The target is a DUF2141 domain-containing protein from Alphaproteobacteria, and the sequence used here may be just one domain of it. The binding site consists mostly of loops, bordered by strand residues and a little helix.

Target sequence: MRSILFCAALFACTMSLANAQTAGRPASGKLSVSVSGMRSDSGVVRCGLYASADGFRQPGREQSGVTAKPNGGQATCVFSGLAAGTYAIAVFHAEQNETQIEYGMFGKPKQGFGFSRNPATTFGPPSFEAASFSYSGGNETVRVTLHY

Starting minibinder, 92 residues: SEAIRLFVEMLREAYERYPGYFSEEDLELLRDFMRDLEEDPRIQRAFYRMLAEGKDHSPEEQIEAAKEFLKDDPEAGIEMAKRTYRELKLMA

The predicted pose of the binder on its target:
Amino acid sequence: MRSILFCAALFACTMSLANAQTAGRPASGKLSVSVSGMRSDSGVVRCGLYASADGFRQPGREQSGVTAKPNGGQATCVFSGLAAGTYAIAVFHAEQNETQIEYGMFGKPKQGFGFSRNPATTFGPPSFEAASFSYSGGNETVRVTLHY
Amino acid sequence: SEAIRLFVEMLREAYERYPGYFSEEDLELLRDFMRDLEEDPRIQRAFYRMLAEGKDHSPEEQIEAAKEFLKDDPEAGIEMAKRTYRELKLMA
């Protein structure tokens, strides 16, 4: 470790500079997702973080996933160590501890669901762009309201 | 009504802009959908009920979101339009 850090001072500087180009803010901040509108406190809330349109809304294609326990119709998902950047968040309420969102008749999710920026979903899921927001790398809160 | 006109215009523009994503069966279905939206009062009432369920957004915002999705993923957007038509028929 000390040899790598010392000899890698030039590497660590160059590697830090390369990484800093896309993650120029401290990774010590937390992105909190404040989830509301749950019809019950059963199960868990699952929050998926996406950094691009590729794989957006697809199960298992998220960059990072966290869960939160509902309490009083509220839940908070916390993403730590997240570089500054553009992200979108998809949320569903797994009342039966489901691991994937499930679709019912007409292609609507069976679970309560929501997205960052609360885009309209009447005629289909949102684009990544419609759900996306800029994260600075600091302590930030994004609100998501679920719809059933 | 303005919301019906906007939605029909979206469907027509999609088919002009993304013709390679439509089978002949899809084209027939979308023409039926556009006709029913314009002419069938039961489909029209169902459509307004569907818009009212999205009341946190104006009808224009709801339709614009649909246009953005269709532009982003034409194949999935066409499938969602077909599912919307099926839902409206069941609601009617």

All structures and binding outcomes described here come from computational prediction, and none was measured. Each variant changes the binder and is compared with the baseline, the best design up to that point. Residues numbered above 100 always belong to the target, and lower numbers belong to the binder unless marked otherwise.

What does F47V, in helix 3, do to the starting design? It is predicted to weaken binding. Phe47 rests against target Phe123, whereas valine makes no lasting contact with the target. The short, branched side chain probably cannot reach as far as the ring did.

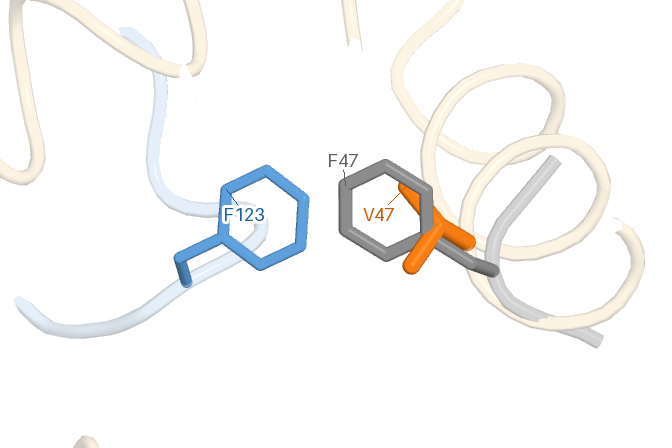
F47V beside target Phe123, with the old side chain gray, the new one orange and target residues blue. Throughout, dashed lines are the polar contacts of just the one model drawn; the text counts only contacts that most of the models share.

How does H57F + M80Y fare? It scores below the baseline. His57, in the loop before helix 4, hydrogen-bonds to the backbone of target Asn118 and Ala120. Phenylalanine still touches Pro119 and Ala120, but its ring has no polar atoms to make those bonds. In helix 5, Tyr80 keeps methionine's contacts with Gly124 and Pro125 and adds a hydrogen bond to the Gly107 backbone. Losing histidine is the likelier cost, although this pair cannot establish that.

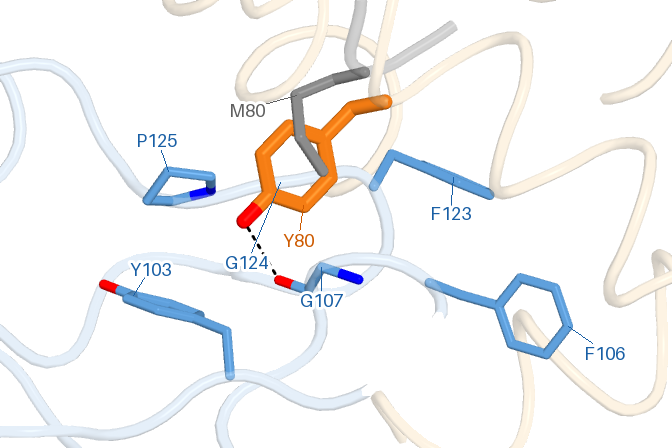
M80Y with target Phe106, Gly107, Phe123, Gly124 and Pro125.

What follows from M50L in helix 3? Predicted affinity increases, and Leu50 joins the baseline. Met50 lay against target Phe123, while leucine meets Thr122. Elsewhere, binder Met80 gains contact with Phe123 as Gln62 loses it, and Asp72 leaves Ser127. The branched, less flexible side chain may let the target loop settle into a better fit.

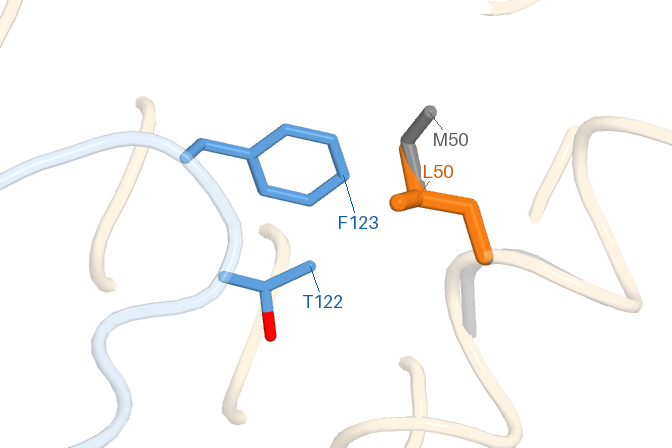
M50L near target Thr122 and Phe123, with the old binder laid onto the new pose.

Where does F7Y + R83H land? It comes out behind in the prediction. Tyr7 in helix 1 still touches target Phe123, and His83 in helix 5 retains arginine's packing and backbone hydrogen bond with Phe106. These contacts do not explain the decline. Burying a hydroxyl or removing a positive charge could each contribute.

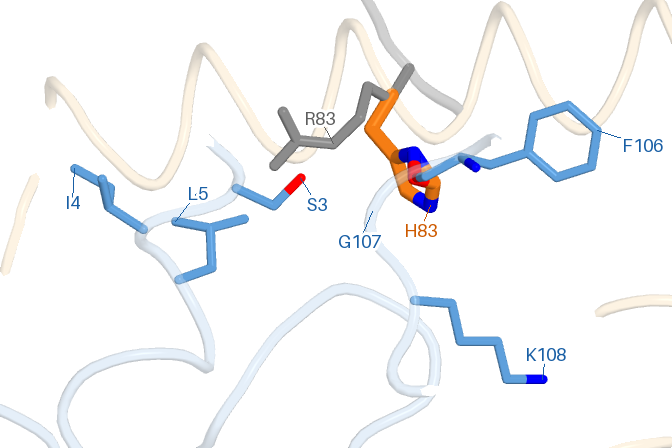
R83H with target Phe106, Gly107 and Lys108.

What does M80Y do by itself? Predicted affinity is about unchanged, so Met80 stays. Tyrosine gives up target Phe123 for Gly107, Gly124 and Pro125, hydrogen-bonding to the Gly107 backbone. Meanwhile Leu50 loses Thr122, and Glu68 loses its hydrogen bond to Ser127. Gains and losses appear to cancel. This also points to H57F as the liability in the earlier pair, though the baseline has since changed.

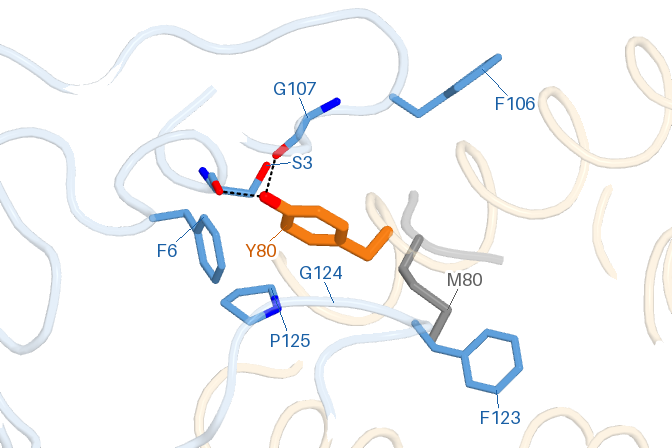
M80Y among target Phe106, Gly107, Phe123, Gly124 and Pro125.

How does the design respond to E79G in helix 5? The modelled interaction gets weaker. Neither residue touches the target consistently, yet Glu68 loses its bond to Ser127 and Phe69 parts from target Arg57. Glycine tends to destabilize helices, so the effect may travel through the binder's fold.

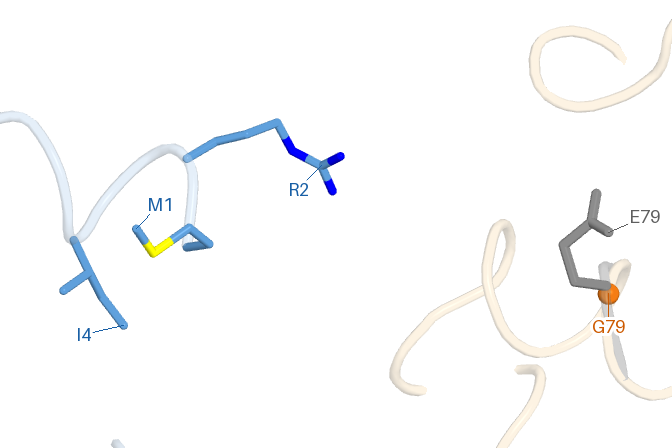
E79G with target Met1, Arg2 and Ile4.

What happens with F7V in helix 1? Predicted affinity decreases sharply. Phe7 reaches target Phe123, and valine does not hold that contact. As at position 47, replacing a ring with a small branch probably leaves a gap in the hydrophobic pocket around the target's phenylalanine.

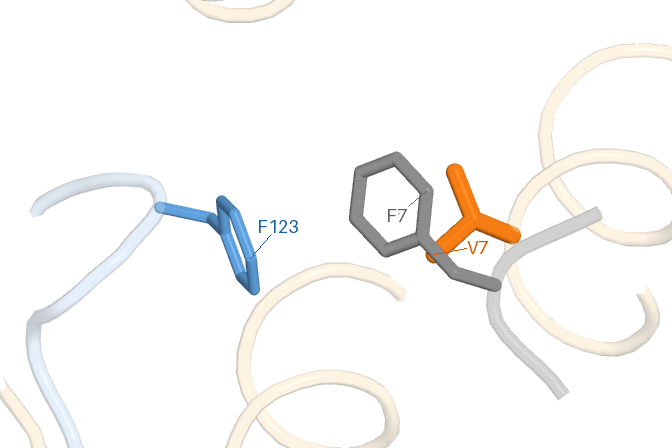
F7V next to target Phe123.

What comes of F47M + L50D + D56L + A65L, spanning helix 3 to helix 4? The variant scores far below the baseline. Beforehand, Phe47 met target Phe123, Leu50 met Thr122, and Asp56 and Ala65 only grazed the target. The variant cannot be placed reliably, so its contacts are unknown. A charge in the nonpolar setting of position 50, or crowding near Ala120, is a plausible but unproven cause.

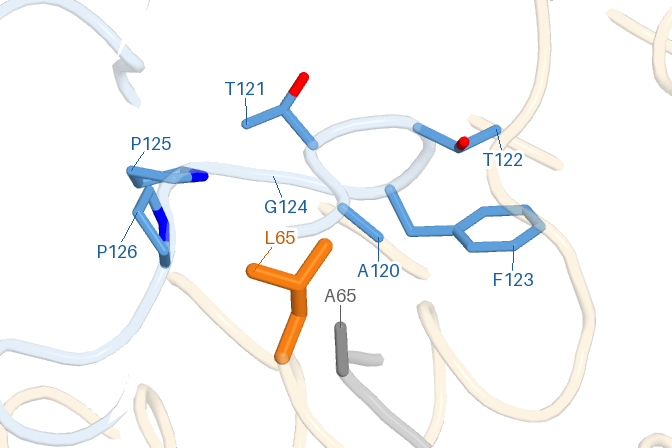
A65L beside target Ala120 through Pro126, with the variant laid onto the earlier design's pose.

How does F47Y + E68D + D73E + M80L compare? The modelled interaction gets much weaker. Tyr47 still meets target Phe123, but the shorter Asp68 in helix 4 loses the hydrogen bond to Ser127. Leu80 only brushes Phe123, and binder Thr84 loses it too. New salt bridges, from Glu73 to target Arg57 and from Glu53 to Lys108, apparently cannot compensate. No single change can be assigned the blame.

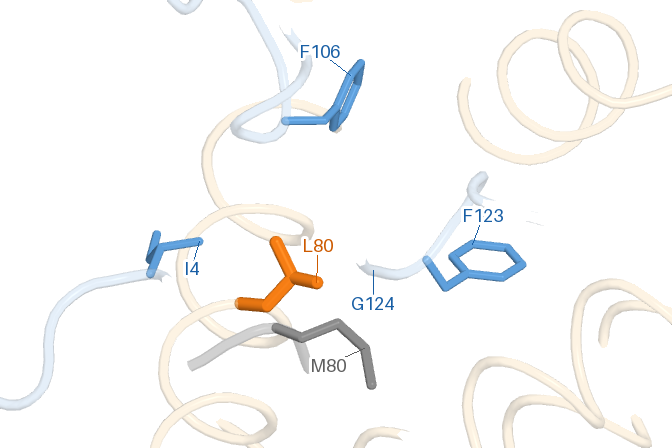
M80L with target Phe106, Phe123 and Gly124.

What is the effect of F69R + E87D, in helices 4 and 5? The pair is predicted to strengthen binding, and both changes are carried forward. Glu87 had no stable target contact, whereas Asp87 lies against Met105 and Phe106 and hydrogen-bonds to the Phe106 backbone. Arg69 only skims target Arg57 and Pro125, where phenylalanine had packed. Leu50 also gains Phe106 as Leu90 loses it. The shorter acid may fit the target backbone better, but the two changes are not separated here.

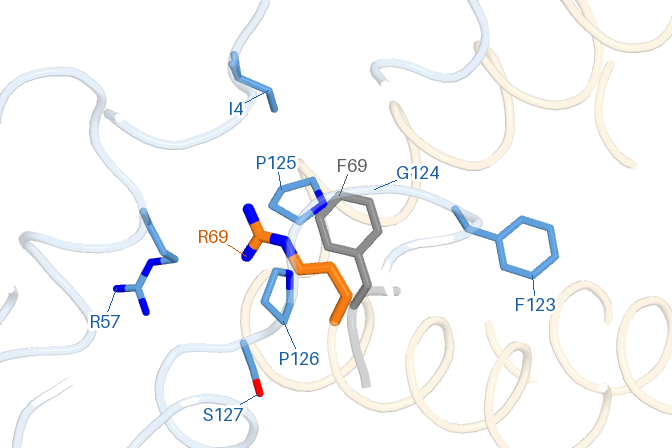
F69R with target Arg57 and Phe123 through Ser127.

What about G54Y + K55P + L70F + G77F? It comes out ahead in the prediction, and all four changes enter the baseline. In the loop after helix 3, Gly54 hardly reached target Thr122, while Tyr54 spreads across Lys108, Thr121, Thr122 and His147. Phe70 in helix 4 reaches Phe123, which leucine did not. Pro55 only grazes His147, and Phe77 in helix 5 makes no lasting target contact. Glu68 and Arg69 gain hydrogen bonds to Ser127 and the Pro125 backbone, respectively. The rings at 54 and 70 plausibly help by filling space, though neither is tested alone.

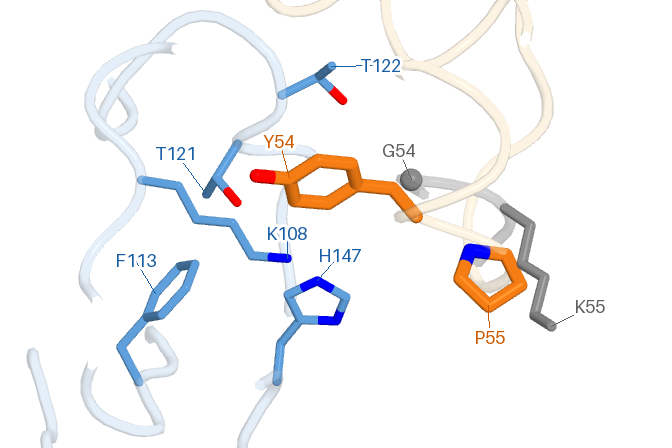
G54Y + K55P with target Lys108, Phe113, Thr121, Thr122 and His147.

Which way does Y54Q + D56Y + I63H + A66V move the prediction? Predicted affinity decreases greatly, and no dependable arrangement of the complex emerges. The variant removes the broadly contacting Tyr54 ring, enlarges the peripheral Asp56, and alters Ile63 and Ala66, two helix 4 residues that touch target Phe123. Added polarity and bulk might disrupt that pocket, but there are no trustworthy new contacts to confirm it.

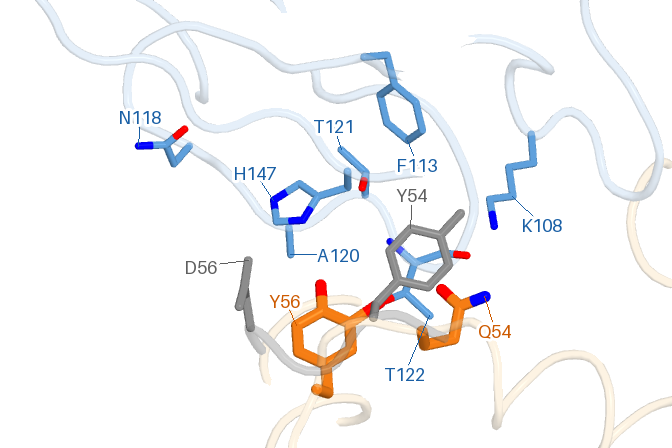
Y54Q + D56Y with target Lys108, Asn118, Thr121, Thr122 and His147.

What does D87S do in helix 5? It scores below the baseline. Serine barely reaches target Phe106, giving up aspartate's backbone hydrogen bond and its contact with Met105. Binder Arg86 and Leu90 pick up Phe106, while Leu50 loses both Phe106 and Phe123. This single change supports a role for Asp87, whose carboxylate probably helps position this part of the target.

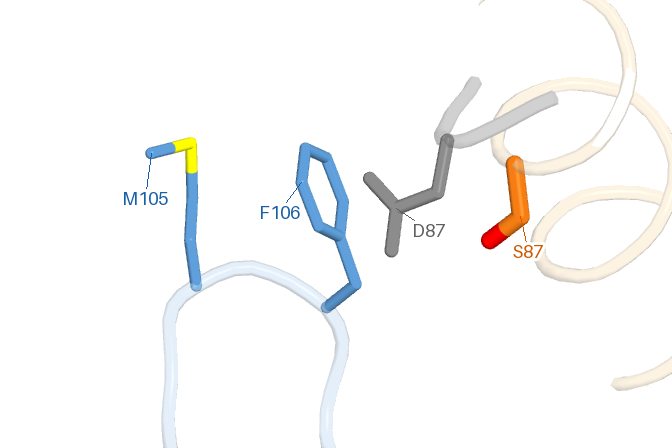
D87S beside target Met105 and Phe106.

How does Y54H + H57F + R69K + R83Q turn out? It comes out far behind in the prediction. His54 keeps target Thr121 and Thr122 but loses Lys108 and His147. Phe57 again lacks histidine's bonds to the target backbone. Gln83 keeps the backbone bond to Phe106 but not the one Arg83 now makes to Phe123, while Lys69 preserves the bond to Pro125. Several separate losses probably add up.

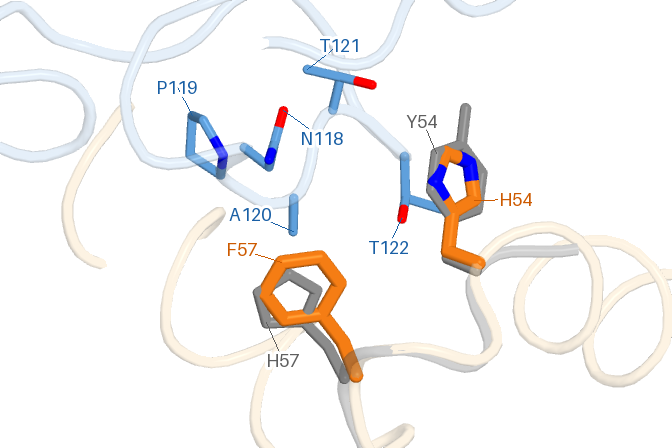
Y54H + H57F with target Asn118 through Thr122, the old binder laid onto the new pose.

What is the result of R83Y in helix 5? The modelled interaction gets weaker. Tyrosine touches target Phe106 and Gly107 as arginine did, but it bonds to the backbones of Phe106 and Gly107 instead of Phe106 and Phe123. Leu50 also loses both target phenylalanines. Arginine's long side chain, with several hydrogen-bond donors, may matter here because it links two separate stretches of the target.

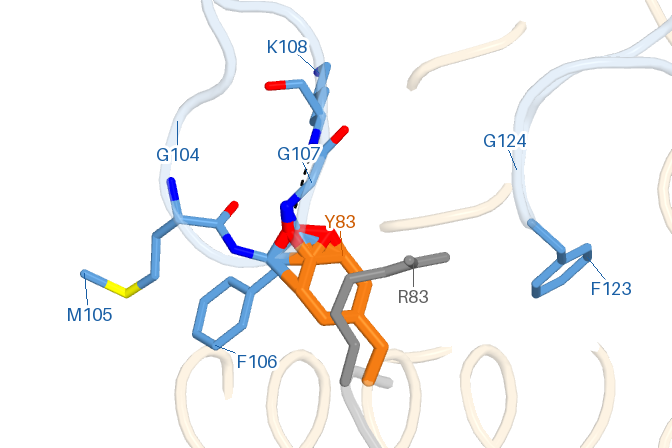
R83Y with target Gly104 through Lys108, Phe123 and Gly124.

Where does F7L + R83M + D87L + L88M stand? It is predicted to weaken binding. Leu7 loses target Phe123, and Met88 in helix 5 loses Phe106. Met83 and Leu87 still lie against Phe106, but their nonpolar side chains make none of the former backbone hydrogen bonds. Hydrophobic contact alone seems insufficient there, although the losses at 7 and 88 could also account for the result.

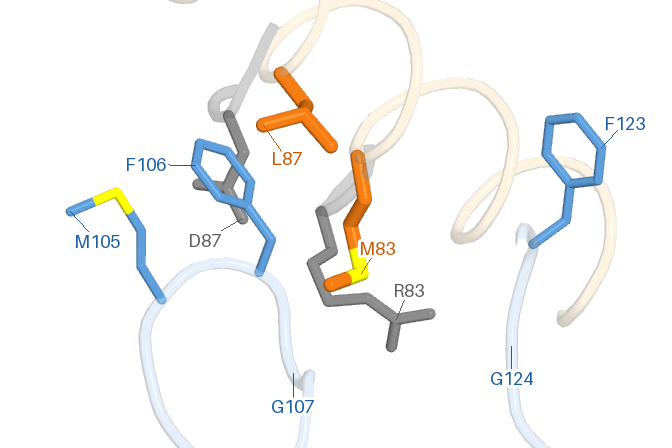
R83M + D87L with target Met105, Phe106, Gly107, Phe123 and Gly124.

And R83N + D87G? Predicted affinity decreases. Asn83 touches target Phe106 without either of arginine's backbone bonds, and Gly87 has no side chain to replace the bond made by aspartate. Asparagine is polar but probably too short for this role, and glycine may also loosen helix 5.

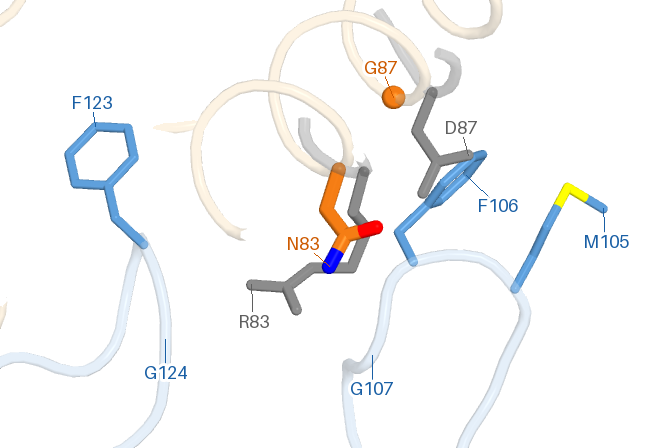
R83N + D87G near target Met105, Phe106, Gly107, Phe123 and Gly124.

What does I63L + A66L + R69T + D87V bring? It scores far below the baseline. In helix 4, Leu63 and Leu66 both maintain contact with target Phe123, but Thr69 loses the hydrogen bond to the Pro125 backbone. Val87 still touches Phe106, without the backbone bond or the Met105 contact. Those missing bonds are likely contributors, and the larger residue at 66 may strain the pocket.

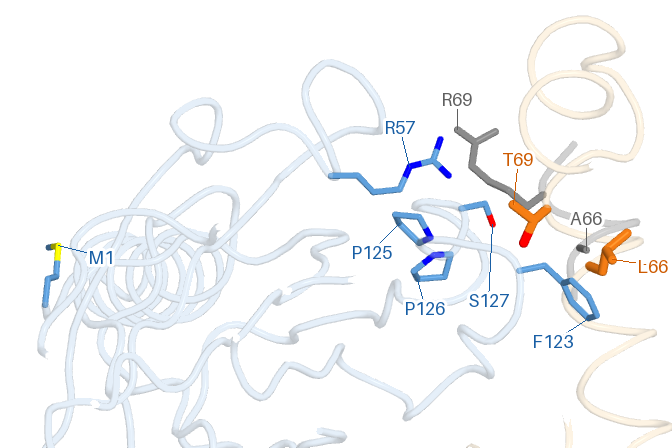
A66L + R69T with target Arg57, Phe123, Pro125, Pro126 and Ser127.

How does D56S, in the loop after helix 3, compare? It scores about level with the baseline, which keeps Asp56. Aspartate only brushes target Asn118, and serine has no persistent contact, so there seems to be little at stake in this exchange.

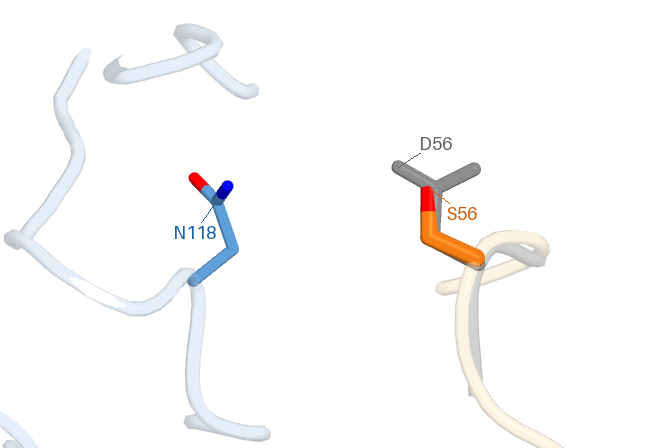
D56S beside target Asn118.

The best design overall carries M50L + G54Y + K55P + F69R + L70F + G77F + E87D. It scores far above the starting design, and its interface is predicted with confidence.

Final sequence: SEAIRLFVEMLREAYERYPGYFSEEDLELLRDFMRDLEEDPRIQRAFYRLLAEYPDHSPEEQIEAAKERFKDDPEAFIEMAKRTYRDLKLMA

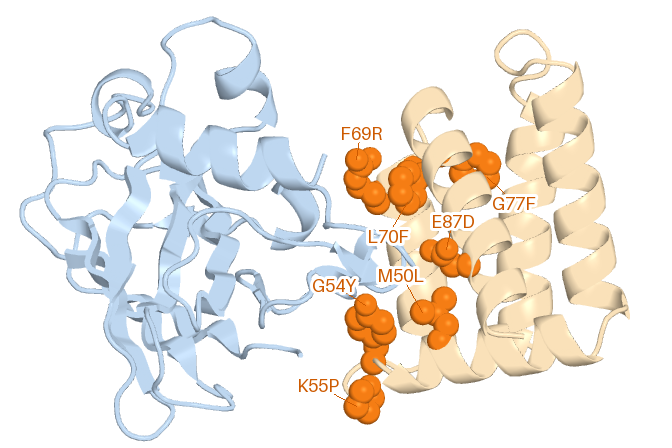
The whole final complex, with the target pale blue, the binder pale orange and side chains that differ from the start as orange spheres.

The predictions favor a binder that surrounds target Phe123 with a mostly hydrophobic pocket. Phe7, Phe47 and Phe70 supply rings, supported by Leu50, Leu51, Ile63, Ala66, Met80 and Thr84. Target Phe106 is a second packing center, met by Leu50, Thr84, Leu88 and Met91. In the binder's loop, the preferred design has a broad aromatic residue, Tyr54, covering target Lys108, Thr121, Thr122 and His147, although its benefit is seen only alongside other changes.

Around this packing, the predictions favor polar side chains of the right reach to bond with exposed target backbone: His57 for Asn118 and Ala120, Arg69 for Pro125, Arg83 for Phe106 and Phe123, and Asp87 for Phe106. Gln62 and Glu68 add hydrogen bonds to Thr122 and Ser127. Serine at 56 and tyrosine at 80 are tolerated in the designs where they are tried, without gain. The predictions disfavor shrinking Phe7 or Phe47 to valine, putting glycine at 79 in helix 5, and replacing the backbone-binding residues with side chains that touch the same surface but drop its hydrogen bonds.